Q: The target is a bacterial nucleotidyltransferase domain-containing protein: MISRITNGTISNHIAGLCQSIVDKFRPHKVILFGSYAYGTPAPDSDIDLLVVMPYAGKEMEKMVEVRRLLDSSMPVDVLVKTPHQIEEQIGLGDLFINEVLEKGKVLYEAGDS

The starting minibinder is: SNLEENLREFRKAARKLVLSNISDREEAEEIFQEHVEAAEEAAKTKGVTSVEDLLLAARDFLN

The two are predicted to dock like this:
Amino acid sequence: MISRITNGTISNHIAGLCQSIVDKFRPHKVILFGSYAYGTPAPDSDIDLLVVMPYAGKEMEKMVEVRRLLDSSMPVDVLVKTPHQIEEQIGLGDLFINEVLEKGKVLYEAGDS
Amino acid sequence: SNLEENLREFRKAARKLVLSNISDREEAEEIFQEHVEAAEEAAKTKGVTSVEDLLLAARDFLN
């Protein structure tokens, strides 16, 4: 079951960011993590998104490409990881990736309408 | 100012990218700290002010 955050303006904003990413990049998955997913957001908290999709080139350049798509009045952090990076980091026991996958809210998953 | 705010945002985004790629937290922080000052100086030398332009200016330091 995919859950959406249903808190008025903030929920709509997060949904809009996700939709923009999906429309442009057709990712495998978009996951909300951090305080808006499993913490207590403060007024200056970032919206944290993980985008899982294949890409070539440097990770930071892809991250910037996705960030430039997003027109957000709220702070947004975007990470872009390939499925291979995710598998590799899971195999290494990476605490960051495991927390995001375990506690994050999947906003979109390809093939899962 | 906008530059100070954008530098804070740049540092937050860059730190998160490094921490997402290096499983040892202390090693990740050392790499971030070692490179962040150089990345900020390179970005300032190019006269960029946006978070995205700062990240692009710094991309070779954060390989």
């Amino acid at each position: 079951m995919i859950s959406r955050i249903t808190n008025g303006t903030i929920s709509n904003h997060i949904a809009g960011l996700c939709q923009s990413i999906v429309d442009k990049f057709r990712p495998h998955k978009v996951i909300l993590f951090g305080s808006y997913a499993y913490g207590t957001p403060a007024p200056d908290s970032d919206i944290d998104l993980l985008v899982v999709m294949p890409y070539a080139g440097k990770e930071m350049e892809k991250m910037v490409e996705v960030r430039r798509l997003l027109d957000s009045s709220m702070p947004v952090d975007v990470l872009v990881k390939t499925p291979h990076q995710i598998e590799e980091q899971i195999g290494l026991g990476d605490l960051f990736i495991n927390e995001v996958l375990e506690k994050g809210k999947v906003l979109y998953e390809a093939g899962d309408s | 100012s906008n530059l100070e705010e954008n530098l804070r945002e740049f540092r937050k985004a860059a730190r998160k990218l490094v921490l997402s790629n290096i499983s040892d937290r202390e090693e990740a922080e050392e790499i971030f700290q070692e490179h962040v000052e150089a990345a900020e100086e390179a970005a300032k030398t190019k006269g960029v002010t946006s978070v995205e332009d700062l990240l692009l200016a710094a991309r070779d330091f954060l390989n």

A: All the structures here are computed, and the effect of each substitution is inferred from them rather than measured.

Q: Does the binder's N21P variant hold the target more tightly or more loosely than the starting design?

A: Far more loosely, by prediction. N21, in the binder's first helix, hydrogen-bonds to target E59 and K81. Proline cannot make those side-chain bonds and tends to disrupt a helix, and either could explain why no reliable bound structure emerges. The start remains the working design.

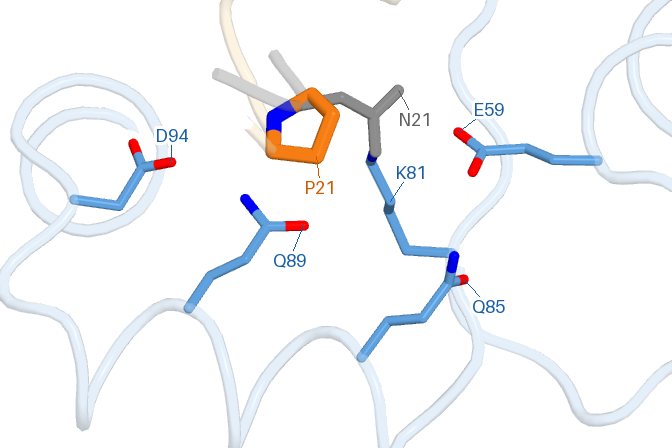
N21P near target E59, K81 and Q85, with the old side chain gray, the new one orange and target residues blue. Each close-up shows one of several predicted models, with close polar atoms joined by dashes; only those that persist from model to model count as bonds in the text.

Q: How does binding shift, if at all, with E52M?

A: Predicted binding falls sharply. E52, in the third helix, lies against target V64, R67 and R68 and forms a salt bridge with R67. Methionine offers a long side chain without the charge, and the variant has no dependable placement, suggesting that the acid matters beside these arginines.

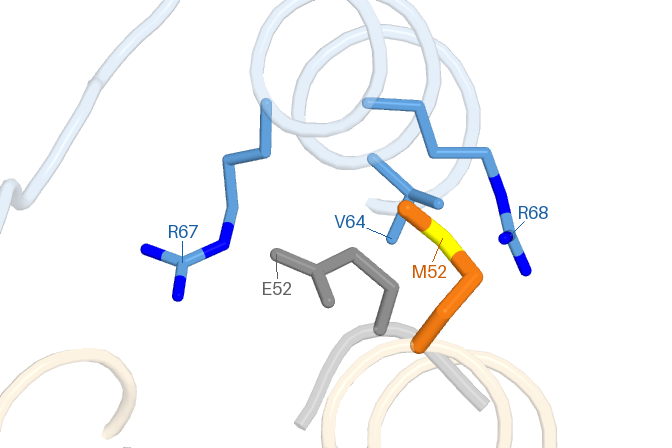
E52M, overlaid on the earlier pose, with target V64, R67 and R68.

Q: How would you rate E9L+S20M+R59Y?

A: Very harmful, the prediction says. In the first helix, L9 removes a charge repulsion with target D46 and touches P75. M20 rests on target L79, K81 and F96 but gives up serine's hydrogen bonding to K81. In the third helix, Y59 loses the salt bridge to target E61. Binder L17 and L55 also lose some packing, and the blame cannot be assigned to one substitution.

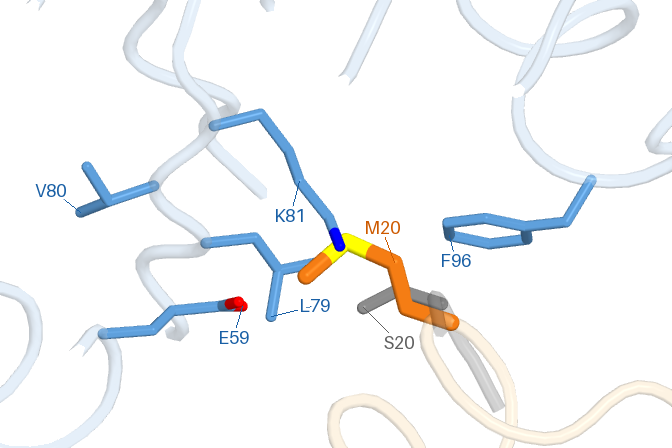
S20M among target L79, K81 and F96.

Q: Would N21E+E52L+L55F bind less well than the working design?

A: Yes, it is expected to bind far less well, and its position on the target is uncertain. L55 normally nestles among target M60, M63, V64 and R67, where a ring might crowd. E21 would put an acid near target E59, and L52 forfeits the bridge to R67. Any of these could contribute.

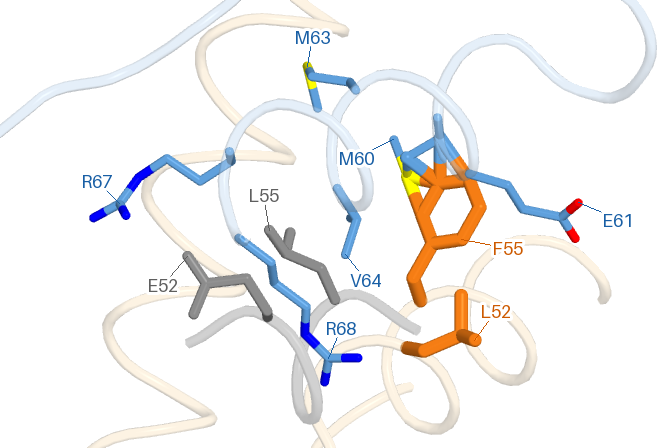
L55F and E52L beside target M60, M63, V64, R67 and R68.

Q: Is R59F+D60L tighter or looser?

A: Neither; modelled binding is about the same. These third-helix substitutions remove the salt bridges to target E61 and K58. F59 still leans on target M60, L60 makes a backbone hydrogen bond to target K58, and binder K16 and L56 gain packing. The two bridges appear replaceable, but the working design stays as it is.

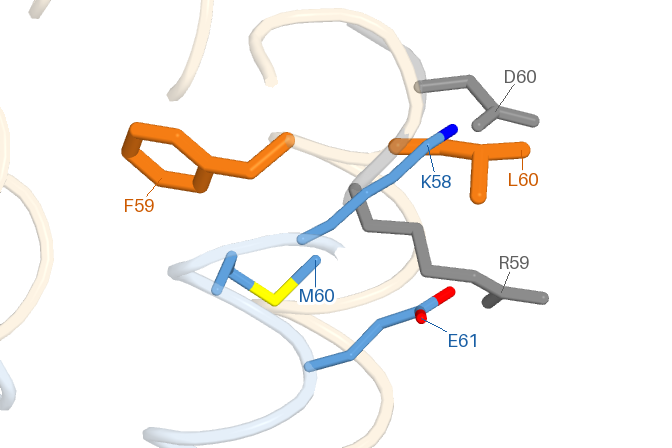
R59F and D60L with target K58, M60 and E61.

Q: What happens to binding with K12L+V51I+A58I?

A: It drops steeply in the prediction, leaving no trustworthy pose. Leucine cannot reproduce the salt bridge from K12, in the first helix, to target D46. Third-helix V51 and A58 only graze target R67 and M60, so their enlargement might instead disturb the binder's own packing. These effects are not separated.

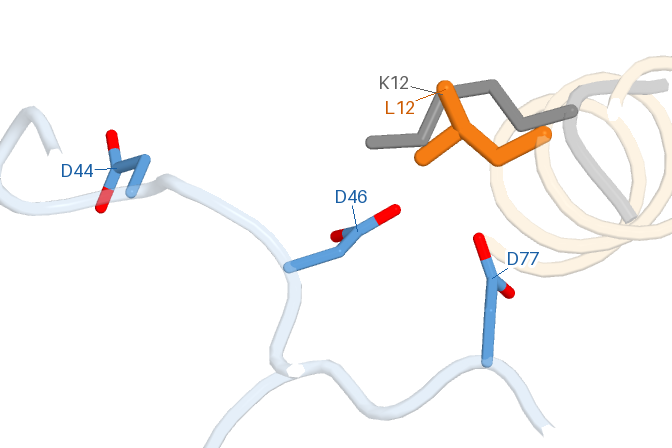
K12L near target D44, D46 and D77.

Q: How does L56F rate?

A: Neutral, most likely, for predicted binding. Phenylalanine covers target E61 and V64 just as leucine does in this third-helix position. Binder N21 gains a hydrogen bond to target Q85, while binder E52 loses touch with V64. There seems to be room for a ring but no benefit, so leucine stays.

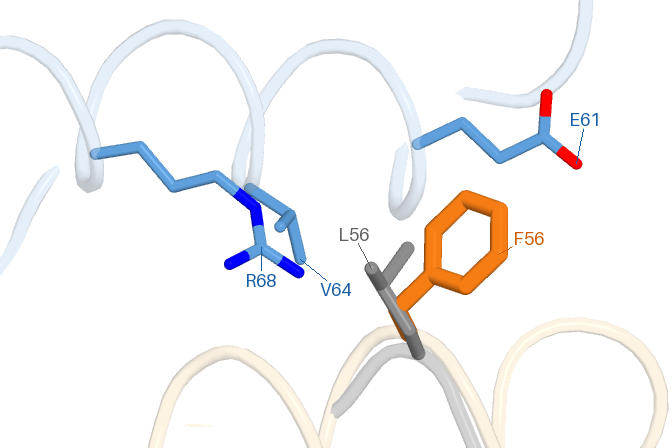
L56F beside target E61, V64 and R68.

Q: Would K16R+E52R+R59V weaken binding?

A: Yes, greatly, according to the prediction, which cannot settle on a complex. K16 reaches from the first helix to bridge target D48 and D77, and arginine keeps that charge with a bulkier tip. V59 removes the bridge to target E61. R52 would face target R67 and R68 with a like charge, a plausible culprit given E52M, though it is not isolated.

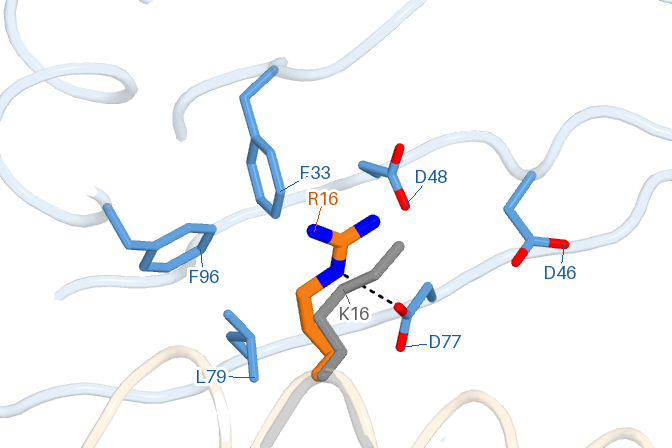
K16R among target F33, D46, D48, D77 and L79.

Q: Does L17A+L56A bind more tightly or more loosely?

A: More loosely, as modelled. L17, in the first helix, contacts target E59, M60, M63 and L79, whereas alanine reaches only M63. A56 loses leucine's packing on target E61 and merely brushes V64 and R68. Shortening both probably leaves too much nonpolar surface uncovered.

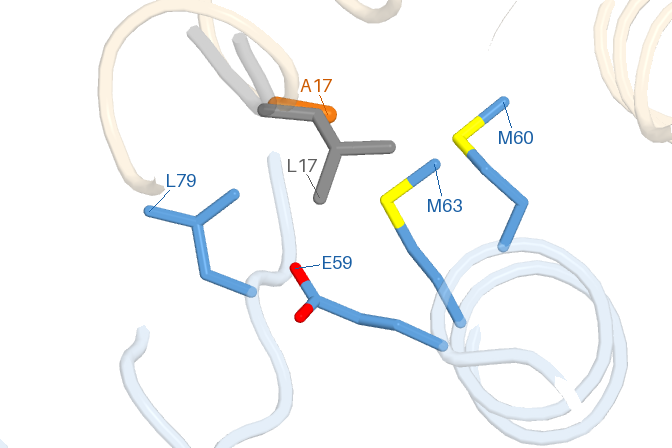
L17A with target E59, M60, M63 and L79.

Q: Which way does L56N+R59K move binding?

A: Far downward, in the prediction. N56 hydrogen-bonds to target K58 instead of covering E61 and V64. K59 remains positive, yet loses the bridge to target E61 and the contact with M60, only skimming K58. Since R59F+D60L copes without that bridge, lost packing is the likelier explanation.

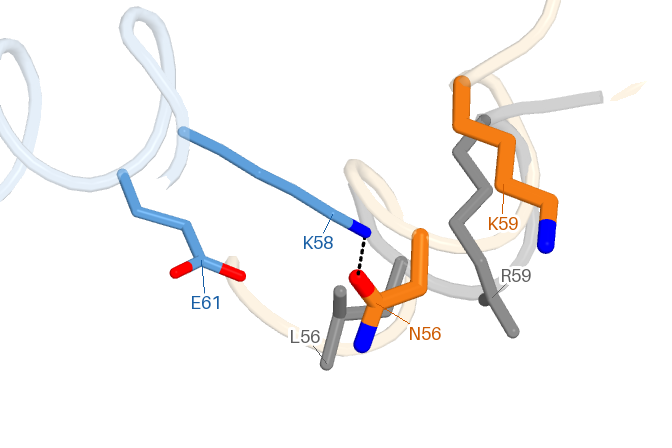
L56N and R59K near target K58 and E61, with the old binder overlaid on the new pose.

Q: What is the verdict on A13M+D53R+N63S?

A: It is predicted to be very harmful, with no credible docking. A13, in the first helix, sits just by target R67 and D77, where methionine may not fit. In the third helix, D53R turns a salt bridge with target R68 into a potential repulsion. The terminal N63 has little contact to lose, just a light touch on target K58.

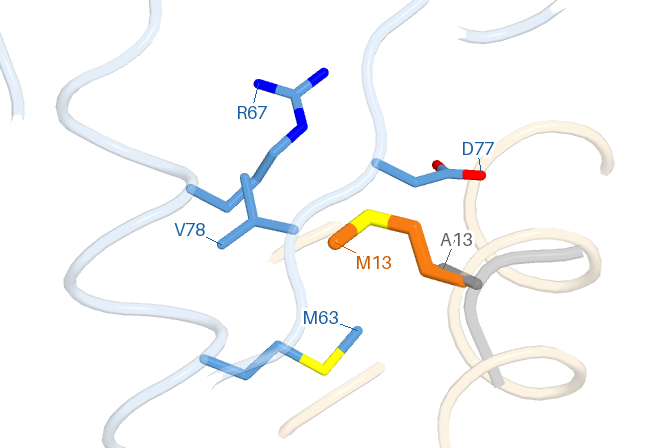
A13M near target M63, R67 and D77.

Q: Would L55Q+N63W bind less well?

A: Yes, computed binding is weaker. Q55 keeps contact with target M60 and V64 but loses M63 and R67, and its polar amide probably suits this greasy patch poorly. W63 adds backbone hydrogen bonding to target E59 and M60, yet the pair still falls short.

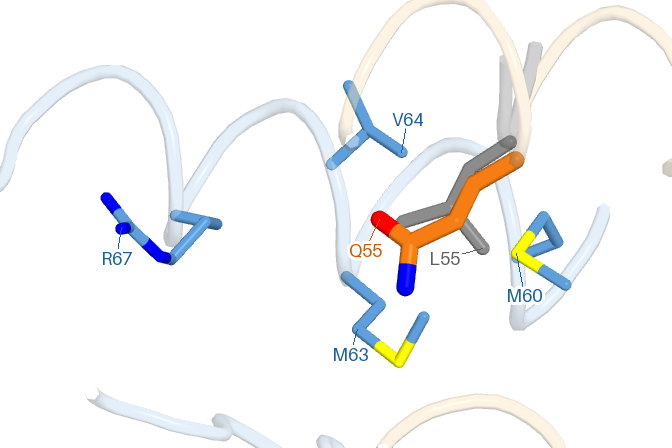
L55Q among target M60, M63, V64 and R67.

Q: Is S20H tighter or looser than the working design?

A: Much looser, by prediction, and no convincing complex forms. S20 hydrogen-bonds to target K81 and Q89, partly through backbone atoms, and sits against F96. Histidine can hydrogen-bond too, but is far larger. Together with the variant containing S20M, this suggests a site suited to a small polar residue.

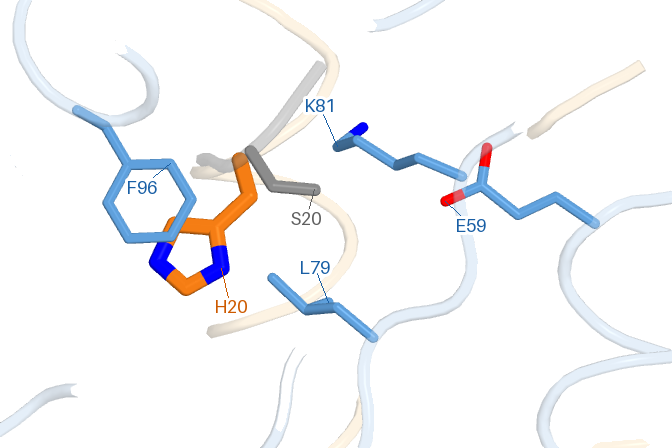
S20H with target E59, L79, K81 and F96.

Q: Does binding shift with E9P+E52I+A58K?

A: It shifts strongly downward in the prediction, and the pose becomes unreliable. P9 removes an acid near target D46 but may distort the first helix. A58K introduces a long, charged side chain near target M60. I52 again sacrifices the salt bridge to target R67, a loss that may be enough by itself.

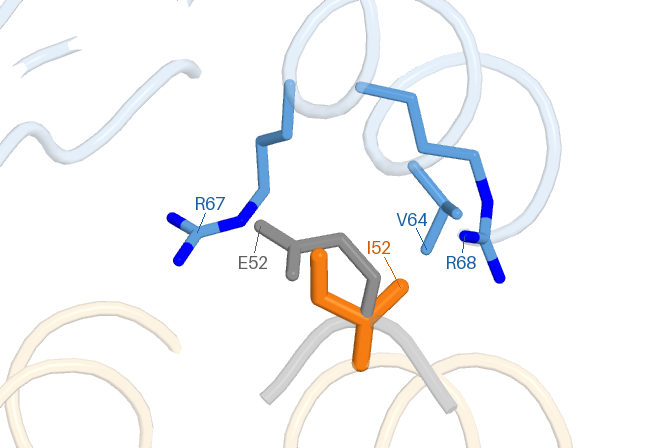
E52I, superimposed on the earlier pose, beside target V64, R67 and R68.

Q: How would you rate E9R+D60K+N63P?

A: Beneficial, as predicted, and it becomes the working design. R9 exchanges repulsion with target D46 for repulsion with R67, and K60 has no lasting target contact. P63 makes a backbone-to-backbone hydrogen bond with target M60, while binder R59 and L62 gain backbone hydrogen bonds to target K58. A better-seated tail may outweigh the lost bridge to K58, but the contacts do not clearly explain the gain.

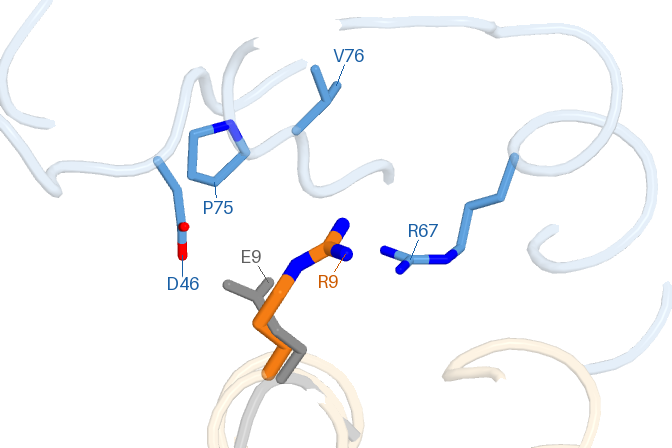
E9R near target D46, R67 and P75.

Q: Would adding H35L make it bind less well?

A: No, it is expected to bind better, and L35 is carried forward. H35, in the second helix, has no steady contact with the target, and leucine only just reaches target M60. Binder K16, L55 and L56 gain packing on target D48, M60 and E61 respectively, although L56 leaves M60 and the new bonds to K58 disappear. Leucine may act indirectly, by adjusting how the binder's helices sit together.

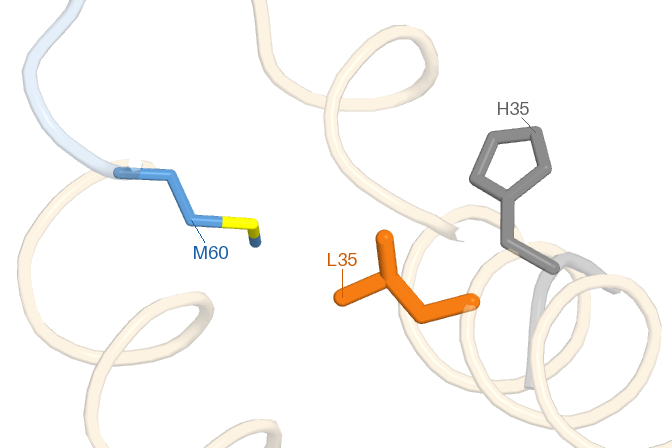
H35L beside target M60.

Q: Is A13S tighter or looser on that background?

A: Neither; predicted binding is much the same. Alanine lightly touches target R67 and D77, and serine adds a hydrogen bond to D77. That bond may only repay the cost of taking water away from the two polar groups. The working design keeps alanine.

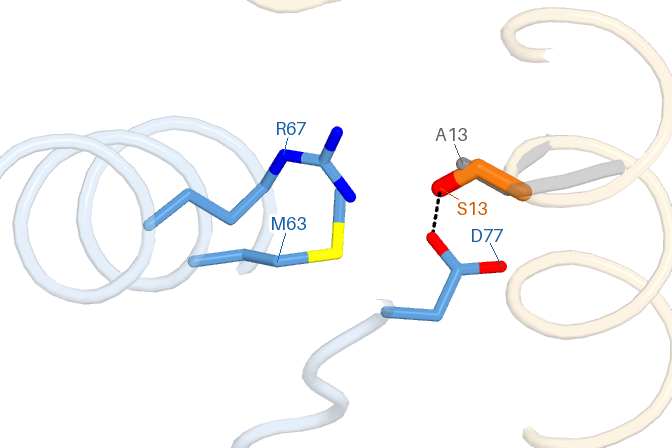
A13S with target M63, R67 and D77.

Q: How does binding respond to K12H+A13G+N21Q?

A: Modelled binding declines. K12, which in the working design hydrogen-bonds to the backbone of target D44, gives way to a histidine bonding with D46 and D77. Meanwhile binder K16 loses its salt bridges to those two acids. Q21 keeps the bond to target E59 but drops K81, and G13 may loosen the helix. The new hydrogen bonds seem a poor trade, though no single cause is isolated.

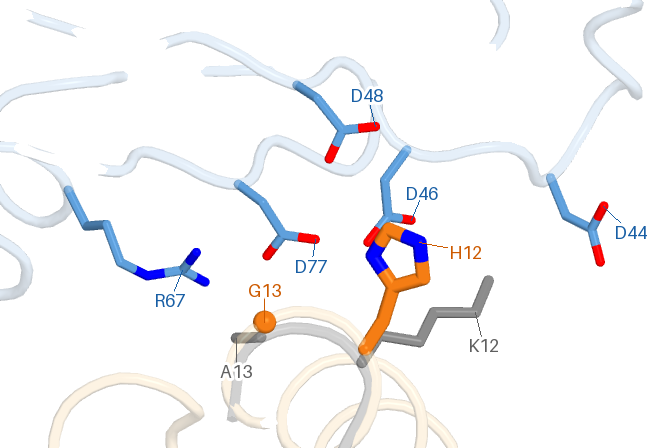
K12H and A13G near target D44, D46, D48 and D77.

Q: How does L17F+R59S rate?

A: The prediction finds it beneficial, and both substitutions are kept. F17 lies against target E59, M60 and M63, though it no longer reaches L79. S59 keeps contact with target M60 without the bridge to E61, and binder L62 regains its backbone bond to target K58. The ring may suit the two methionines, but the credit belongs to the pair.

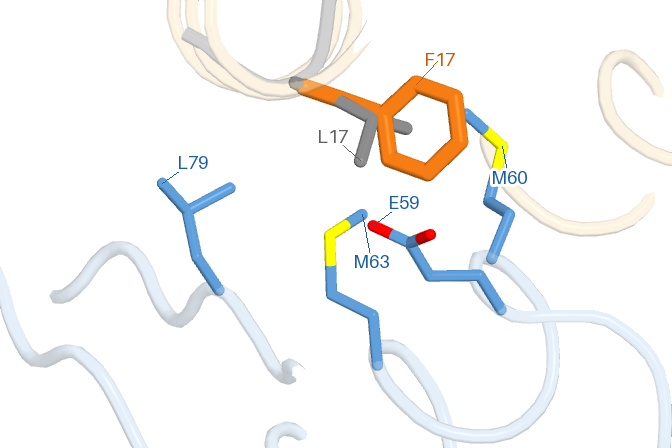
L17F with target E59, M60, M63 and L79.

Q: Which design is best overall?

A: The one carrying E9R+L17F+H35L+R59S+D60K+N63P, which has a confidently modelled interface and is predicted to bind far better than the start: SNLEENLRRFRKAARKFVLSNISDREEAEEIFQELVEAAEEAAKTKGVTSVEDLLLAASKFLP

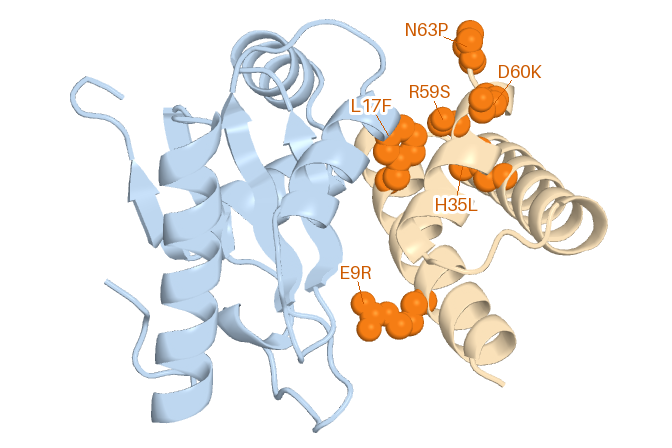
The final complex, with the target pale blue, the binder pale orange and side chains that differ from the start as orange spheres.

Q: What does this target want from a binder?

A: The predictions favor nonpolar coverage of target M60, M63 and V64, supplied by binder F17, L55 and either leucine or phenylalanine at 56, with L62 alongside. Around that patch they favor matched charges: binder K12 and K16 facing target D46, D48 and D77, and binder E52 and D53 facing target R67 and R68. Small, polar S20 and its neighbor N21 provide hydrogen bonds around target K81.

Binder positions 59 and 60 can do without their salt bridges, and leucine is preferred to histidine at 35 despite its marginal contact. The clearest things to avoid are losing the acid at 52, a bulky residue at 20 and proline at 21. Shrinking the leucines at 17 and 56, making 55 or 56 polar and reversing the charge at 53 also look unfavorable, although that evidence comes only from combined substitutions.